Our starting design is a helical minibinder of 65 residues, and it sits with its first and third helices against phosphoglycolate phosphatase from Flavobacterium.

The target sequence: MSNINELLKTNFKHISFDIWMTLLRSNPEFLYHRTILTRDYFEINQPLEVIAKTINEINQNYNLQNELSETHTHFEIILNQIIGTLKNKNIDIESSLNSTFYKEWELLFLHYPPLFINPETPKIIDSLYSQGKTISLLSNTTLIKGRSLHNYFENIGIANFINFEIYSDECLHYKPSPKIFEQLISKVPQIQTQQIAHTGDSFIADYLGAQRANITGILFQPF

The starting binder: MNWHKELLKVYQNPKLTREQKIKSLKELRQRLKEEGQSPDTKMTKDEVKSMVRTFNEVIDYLESQ

Folding the sequences together gives this model.
């Protein structure tokens, strides 16, 4: 599926969406400014390009690891690994310092918000909702917590069309785990599983993950 | 070309063996890489990388079976 408007023609009663590379893509301004924040906050003596590359590679490694283990790794653990790598030592960032750092990180994220892959996506979500379909989000999270994604959707005025949101940092299960999809199914007990679709861009996390939970998986092509 | 649609046509084909699916997907992945490197391509480097990642996921899955 290359356009989510195709779902308007389906008889599915519940639509679950993956977020990253299905609805949203990263804002380059956020990626740039988070690198500066990281350098300055932790007094890192590395070029910005090295810091940005390290953040990205460690994030991708944790995403792969979490998909294989089907468990969530908290932001604080990922941050410890990033900063420890950039400073060439094992570190344990204090809990209060982590909390303060994430507040600045979240403010940058909301100031340089993610971009819709298709600008029509909010209108299509409204149209799906207006057909009487229920809509959920189901996202693996790493460097952006579910609360920050929820705040974004509230800020742009589409949260009212989203019946519920499931984030791996909140439930502690990671796609393709059947357990995270079972939480989705449990929130719509009145809907038969053959009337539930989950769409996402990952073959393993979304397409196979949905099928393992006995719901319809739709592989999305973002480009 | 709708690359994910062509990928799923191969993956879902009940007449292909696992090894035939792997071979066909590797050929499609190579064509995708070549088209993405063409001077006339409408695809960005990030788009090609994202689509190649999906082919890699399916191929790795089939090879692990």

All structures and binding effects here are computed, and none is measured.

From binder helix 1, W3 and H4 hydrogen bond to the target's tail around F220 and Q221, while L8, Y11 and Q12 meet target L219, F203 and Y207. From helix 3, E47 and S50 lie against target F223, and R53 pairs with target D201. Further along, binder E57, V58 and Y61 gather around the target helix that begins at F203. This design is the current lead as we begin.

## Step 1: E57D and Y61Q

Binder E57 hydrogen bonds to target S202 and the F203 backbone, and Y61 covers target F203, I204 and L208. We make E57D and Y61Q, and the predicted effect is strongly negative. No reliable pose emerges. Aspartate may fall short of those hydrogen bonds, and glutamine may cover the hydrophobic patch poorly.

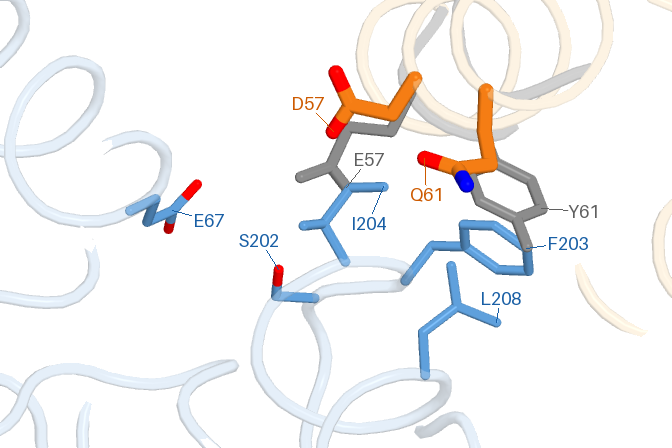
Y61Q and E57D, with old side chains in gray, new ones in orange, and target E67, S202, F203, I204 and L208 in blue. Here and below, any dashes link polar atoms that lie close in one sampled model; the text follows the consensus of the predictions, so the two can differ.

## Step 2: S50G and Y61H

S50G removes the side chain resting on target F223, and Y61H changes the ring over F203, I204 and L208. The variant scores far below the lead. G50 has no lasting contact, though H61 keeps the tyrosine's partners. Glycine may loosen helix 3, or histidine may be too small and polar for that patch.

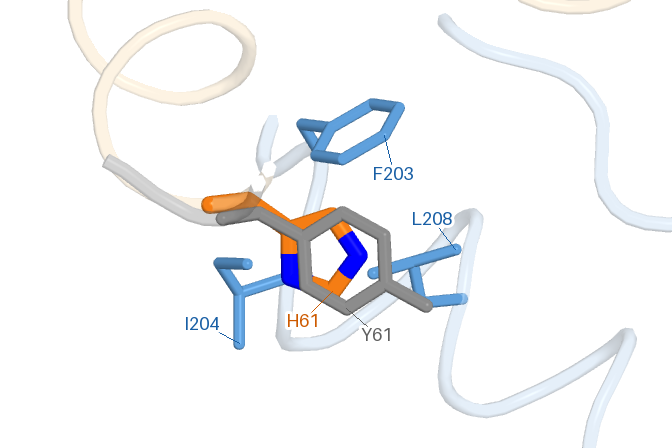
Y61H beside target F203, I204 and L208.

## Step 3: K5A, Y11S and E47W

Binder K5 only grazes target Q221, while Y11 leans on F203 and E47 on F223. With K5A, Y11S and E47W, the modelled interface deteriorates sharply. The binder cannot be placed with confidence. Losing the ring against F203 is a plausible cause, but so is the bulky tryptophan.

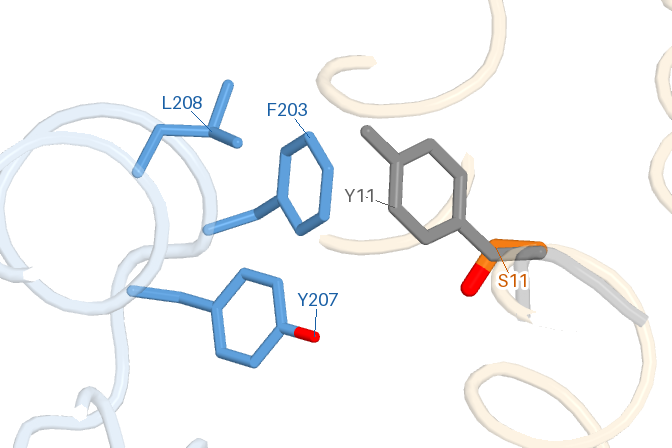
Y11S with target F203, Y207 and L208, the variant laid onto the earlier design's pose.

## Step 4: N2L and S50N

N2L changes a binder loop residue that brushes target S2 and Q221, and S50N changes the serine against F223. The predicted effect is about neutral, so the lead stays. L2 finds no stable partner, and N50 reaches target P222 as well as F223, without any evident gain for the pair.

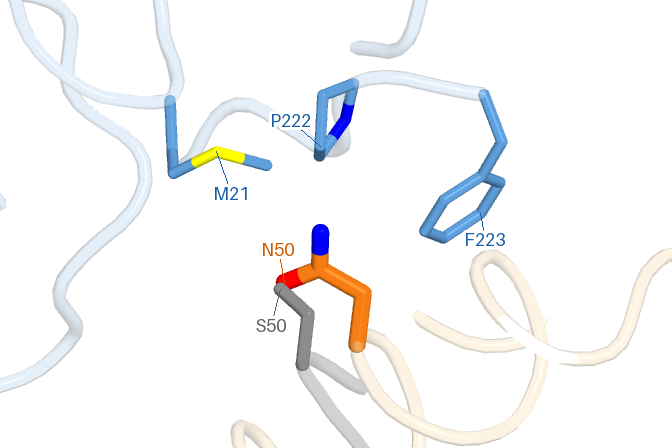
S50N among target M21, P222 and F223.

## Step 5: L8E, E47L and Y61L

Binder L8 sits on target Y207 and L219, E47 on F223, and Y61 on the F203 patch. L8E, E47L and Y61L together score far below the lead. The binder adopts another pose, with E8 on target F203, L47 on L68, and L61 just skimming L208. A charge on a hydrophobic surface and the lost ring could each unseat it.

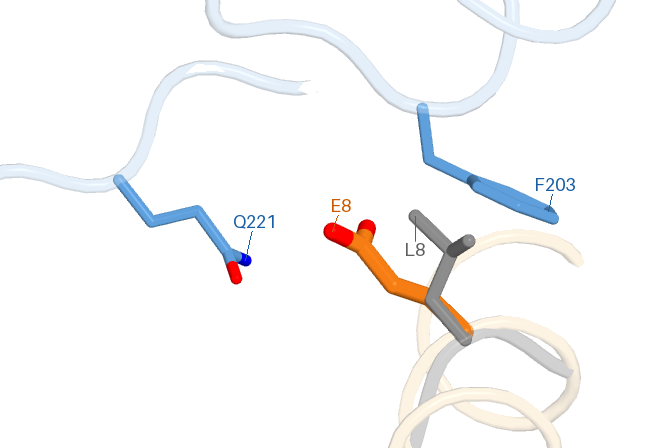
L8E near target F203 and Q221, with the old binder laid onto the new pose.

## Step 6: E47R and E57R

Now we reverse charges. Binder E47 touches target F223, and E57 bonds to S202 and F203 while lying near the target's negative E67. The predicted effect of E47R and E57R is strongly negative, and the pose becomes uncertain. Arginine might relieve the repulsion, but it probably cannot replace a carboxylate accepting hydrogen bonds at the start of a helix.

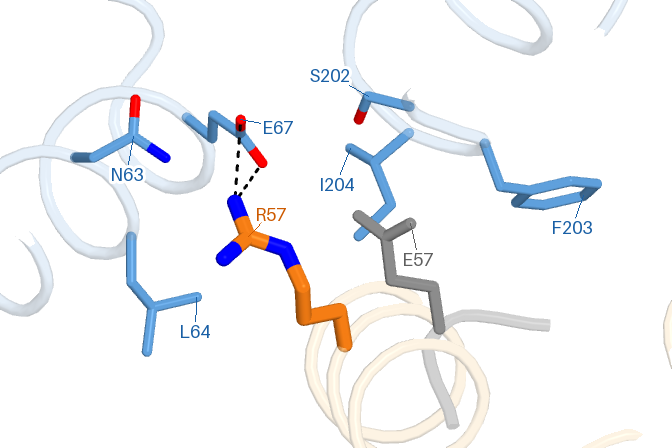
E57R with target N63, L64, E67, S202, F203 and I204.

## Step 7: L8W, E47W and V58F

L8W, E47W and V58F put aromatic rings where the binder meets target Y207 and L219, F223, and F203, respectively. The modelled interface deteriorates badly. We have no trustworthy pose to inspect, so crowding at these already occupied sites is only a guess.

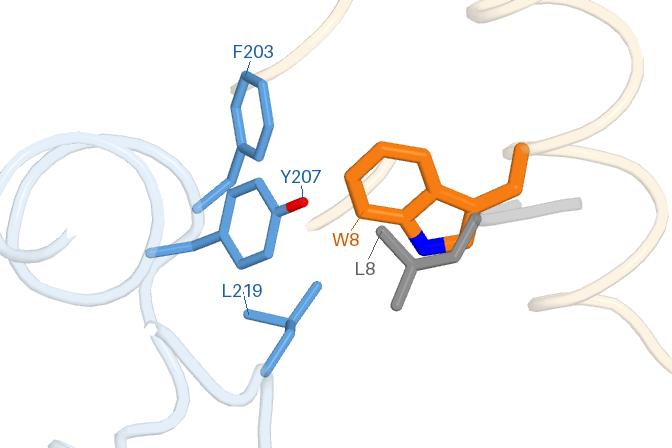
L8W beside target F203, Y207 and L219.

## Step 8: Q12N and E47I

Binder Q12 hydrogen bonds to target Y207, and E47 lies against F223. With Q12N and E47I, the design scores above the start and becomes the current lead.

I47 nestles against target P222 and F223, while N12 hardly reaches Y207. Binder S50 leaves F223, but M43 moves onto it, D46 forms a salt bridge with target R25, and N2 bonds to Q221. Isoleucine plausibly suits this nonpolar corner better than glutamate, although neither mutation is tested alone.

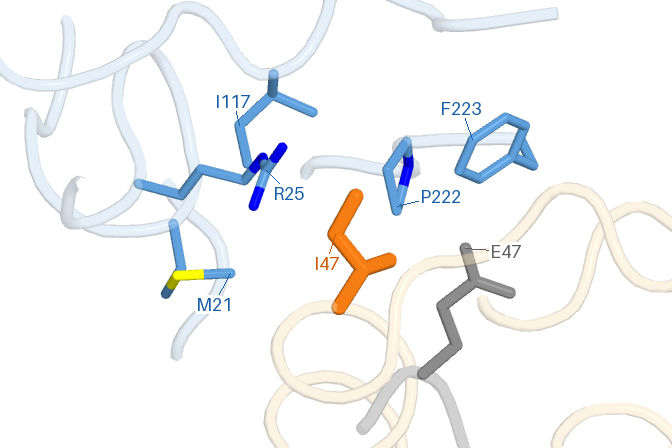
E47I among target M21, R25, I117, P222 and F223.

## Step 9: E57S and Y61F

E57S shortens the side chain bonded to target S202 and F203, and Y61F takes the hydroxyl off the ring beside it. The predicted effect is large and negative. F61 still covers target F203, I204 and L208, but S57 loses the hydrogen bonds. That points toward the serine, even though it removes the like charge near E67.

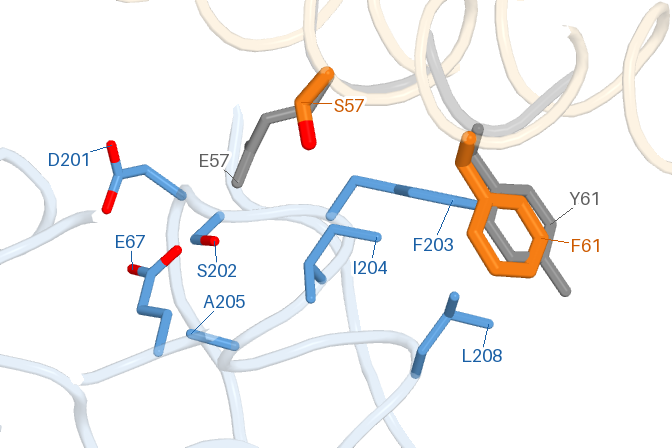
E57S and Y61F with target E67, S202, F203, I204 and L208.

## Step 10: D46W and I47W

Binder D46 pairs with target R25, and I47 rests on P222 and F223. D46W and I47W score far below the current lead. W46 lies on target M21, I117 and F223, and W47 keeps the isoleucine's partners. However, the salt bridge is gone and binder M43 and S50 lose contacts, so the rings may displace more than they add.

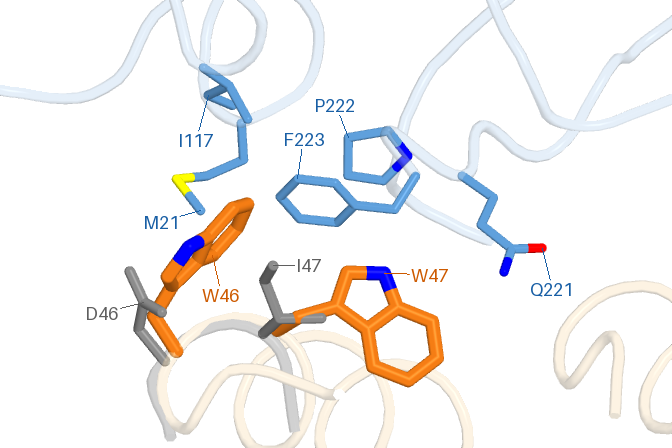
I47W and D46W with target M21, I117, Q221, P222 and F223, the old binder laid onto the new pose.

## Step 11: N2F, L8T and I47A

Binder N2 bonds to target Q221, L8 spans Y207 and L219, and I47 spans P222 and F223. After N2F, L8T and I47A, the modelled interface deteriorates greatly. The pose shifts, F2 has no settled contact, T8 keeps only Y207, and A47 only F223. The salt bridge to R25 also breaks. The smaller side chains probably leave hydrophobic sites underfilled.

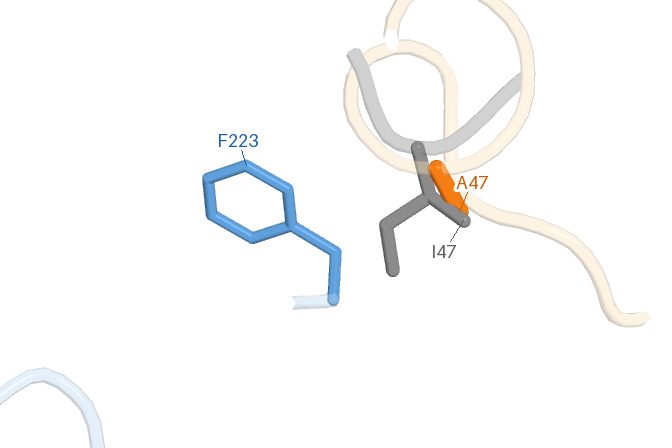
I47A beside target F223, with the old binder laid onto the new pose.

## Step 12: N12H and T44A

Binder N12 is only just in reach of target Y207, as is the loop residue T44 of R25. For N12H with T44A, the predicted effect is positive, and both are carried into the current lead. H12 hydrogen bonds to Y207, while A44 remains peripheral. Histidine's longer reach is the likelier explanation, though an effect on the loop is possible.

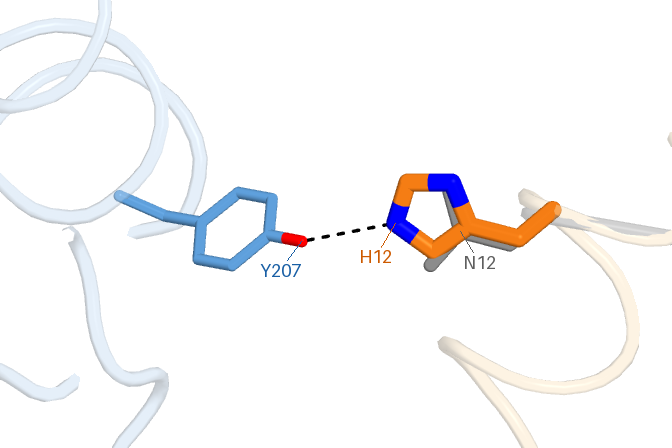
N12H beside target Y207.

## Step 13: N2H and R53F

Binder N2 bonds to and rests against target Q221, and R53 by now only grazes M21. N2H and R53F score below the current lead. H2 loses the hydrogen bond and F53 finds no regular partner, although binder W3 engages Q221. The cost could come from that lost bond or from an exposed phenylalanine.

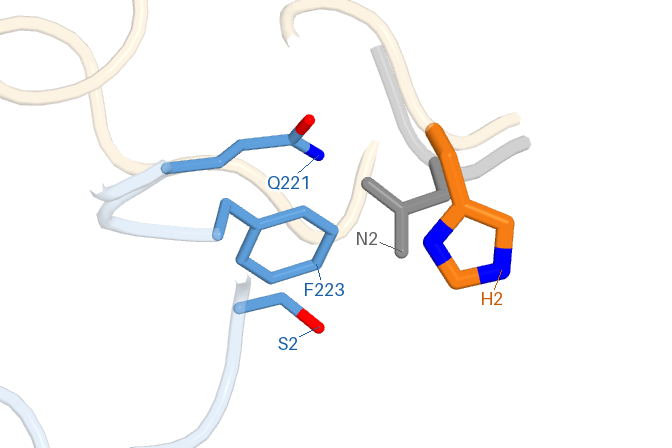
N2H with target S2, Q221 and F223.

## Step 14: K5E, K33R and T54S

Binder K5 brushes target Q221, K33 on helix 2 has no steady partner, and T54 bonds to the D201 backbone while touching L219. With K5E, K33R and T54S, the predicted effect is strongly negative.

S54 keeps the bond but loses L219, E5 grazes target M1, and R33 stays uninvolved. Binder N2, M43 and M51 lose contacts along the target's tail, but nothing clearly identifies the mutation responsible.

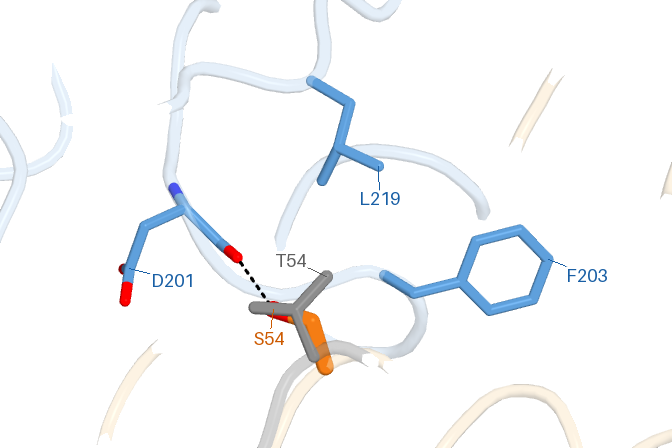
T54S with target D201, F203 and L219.

## Step 15: H4F and I47Q

Binder H4 lies on target L219 and Q221 and bonds to the F220 backbone, while I47 covers P222 and F223. With H4F and I47Q, the modelled interface deteriorates markedly.

F4 lies along L219, F220 and Q221. Q47 bonds to the F223 backbone but leaves P222, and binder M43 and D46 lose their partners. A polar side chain may disturb this nonpolar corner, though this step cannot separate the mutations.

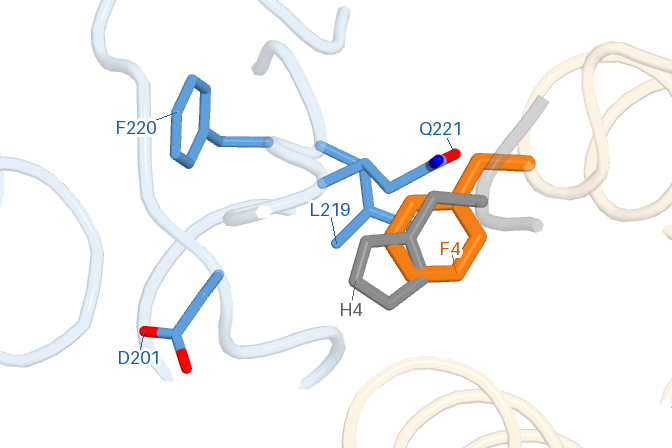
H4F with target D201, L219, F220 and Q221.

## Step 16: H4F and T54S

H4F again replaces the histidine on the target's tail, now alongside T54S at the threonine touching target D201 and L219. The variant scores about level with the current lead, which stays.

F4 contacts D201 and L219 through Q221, and S54 keeps its hydrogen bond. Unless these mutations offset each other, suspicion shifts to I47Q in step 15, and to K5E or K33R in step 14.

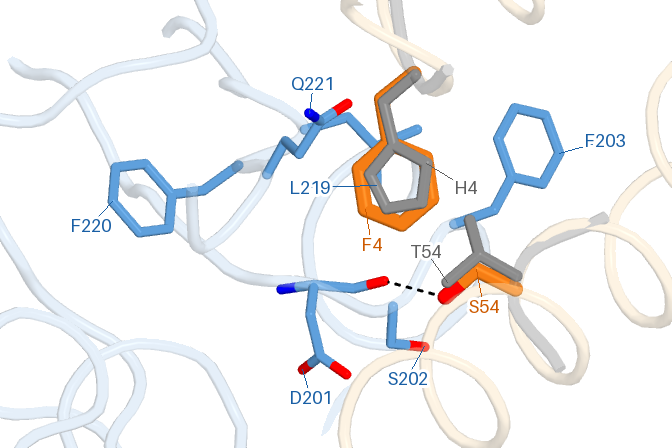
H4F and T54S with target D201, S202, F203, L219, F220 and Q221.

## Step 17: H4F, K45P and K49A

Here H4F, at the histidine bonded to target F220, comes with K45P and K49A, at helix 3 lysines with no lasting target contact. The modelled interface improves, and this becomes the current lead.

F4 stretches along target L219 through P222, and its backbone bonds to Q221. Binder W3 takes over from N2 at Q221, and I47 reaches target M21. The ring may fit the tail better, while proline and alanine may steady the start of helix 3. The gain belongs to the combination.

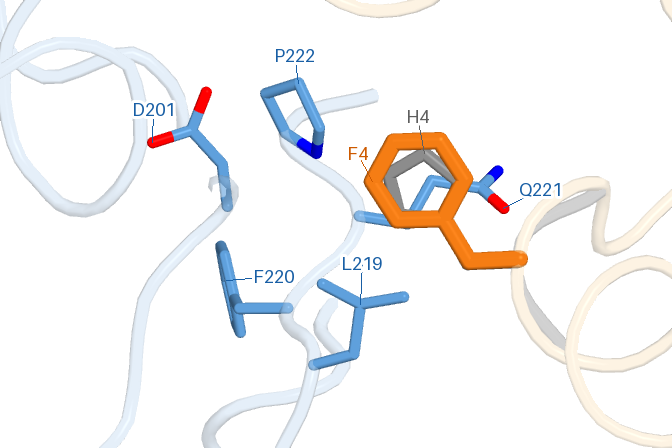
H4F with target D201, L219, F220, Q221 and P222.

## Step 18: F4Y, L8M and I47L

Binder F4 lies along the target's tail, L8 on Y207 and L219, and I47 on M21 and F223. F4Y, L8M and I47L leave the prediction essentially unchanged, and the lead is kept. Y4 trades target P222 for D201, M8 adds F203, and L47 adds R25 and I117. These sites seem to tolerate side chains of similar size and character.

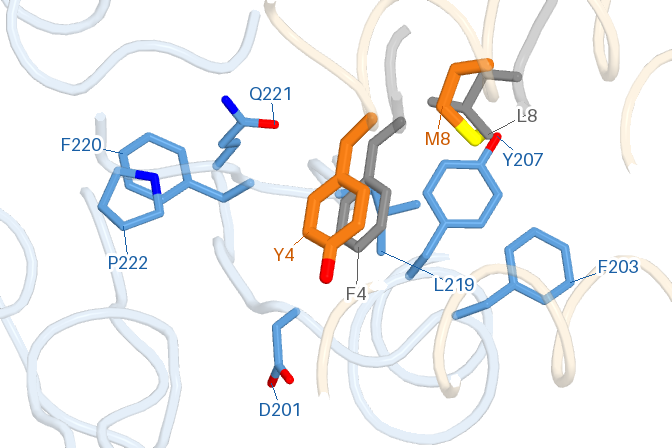
F4Y and L8M with target D201, F203, Y207 and L219 through P222.

## What this target wants

The best design is the lead from step 17, which carries H4F, Q12H, T44A, K45P, E47I and K49A. It scores far above the start, and its interface is predicted with confidence.

Its sequence: MNWFKELLKVYHNPKLTREQKIKSLKELRQRLKEEGQSPDTKMAPDIVASMVRTFNEVIDYLESQ

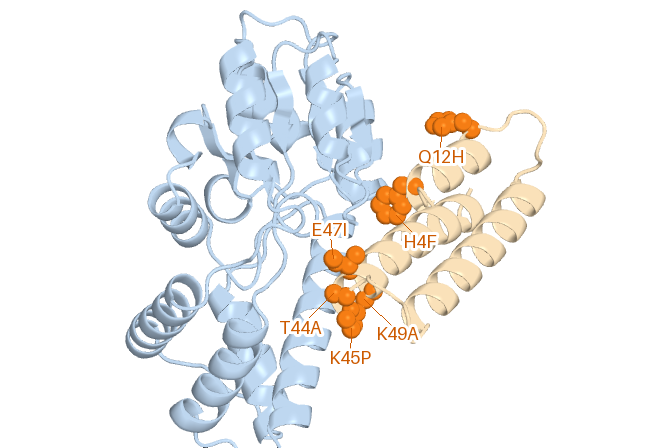
The final complex, with the target in pale blue, the binder in pale orange, and side chains that differ from the start as orange spheres.

The predictions favor a binder that covers the target's hydrophobic surface from F203 to F223 with well-sized side chains. That means an aromatic ring at binder position 4, leucine or methionine at 8, and isoleucine or a similar aliphatic residue at 47, supported by M43 and M51. Around target F203, they favor keeping binder Y11, V58 and Y61.

They also favor specific polar contacts: binder E57 at target S202 and the F203 backbone, H12 at Y207, D46 at R25, and the hydroxyls of S50 and T54 at D201.

Because mutations always come in groups here, the warnings are inferences. The predictions disfavor shortening E57 or reversing its charge, putting polar residues or tryptophan at 8 or 47, trimming 47 to alanine, and giving up the large rings at 11 and 61.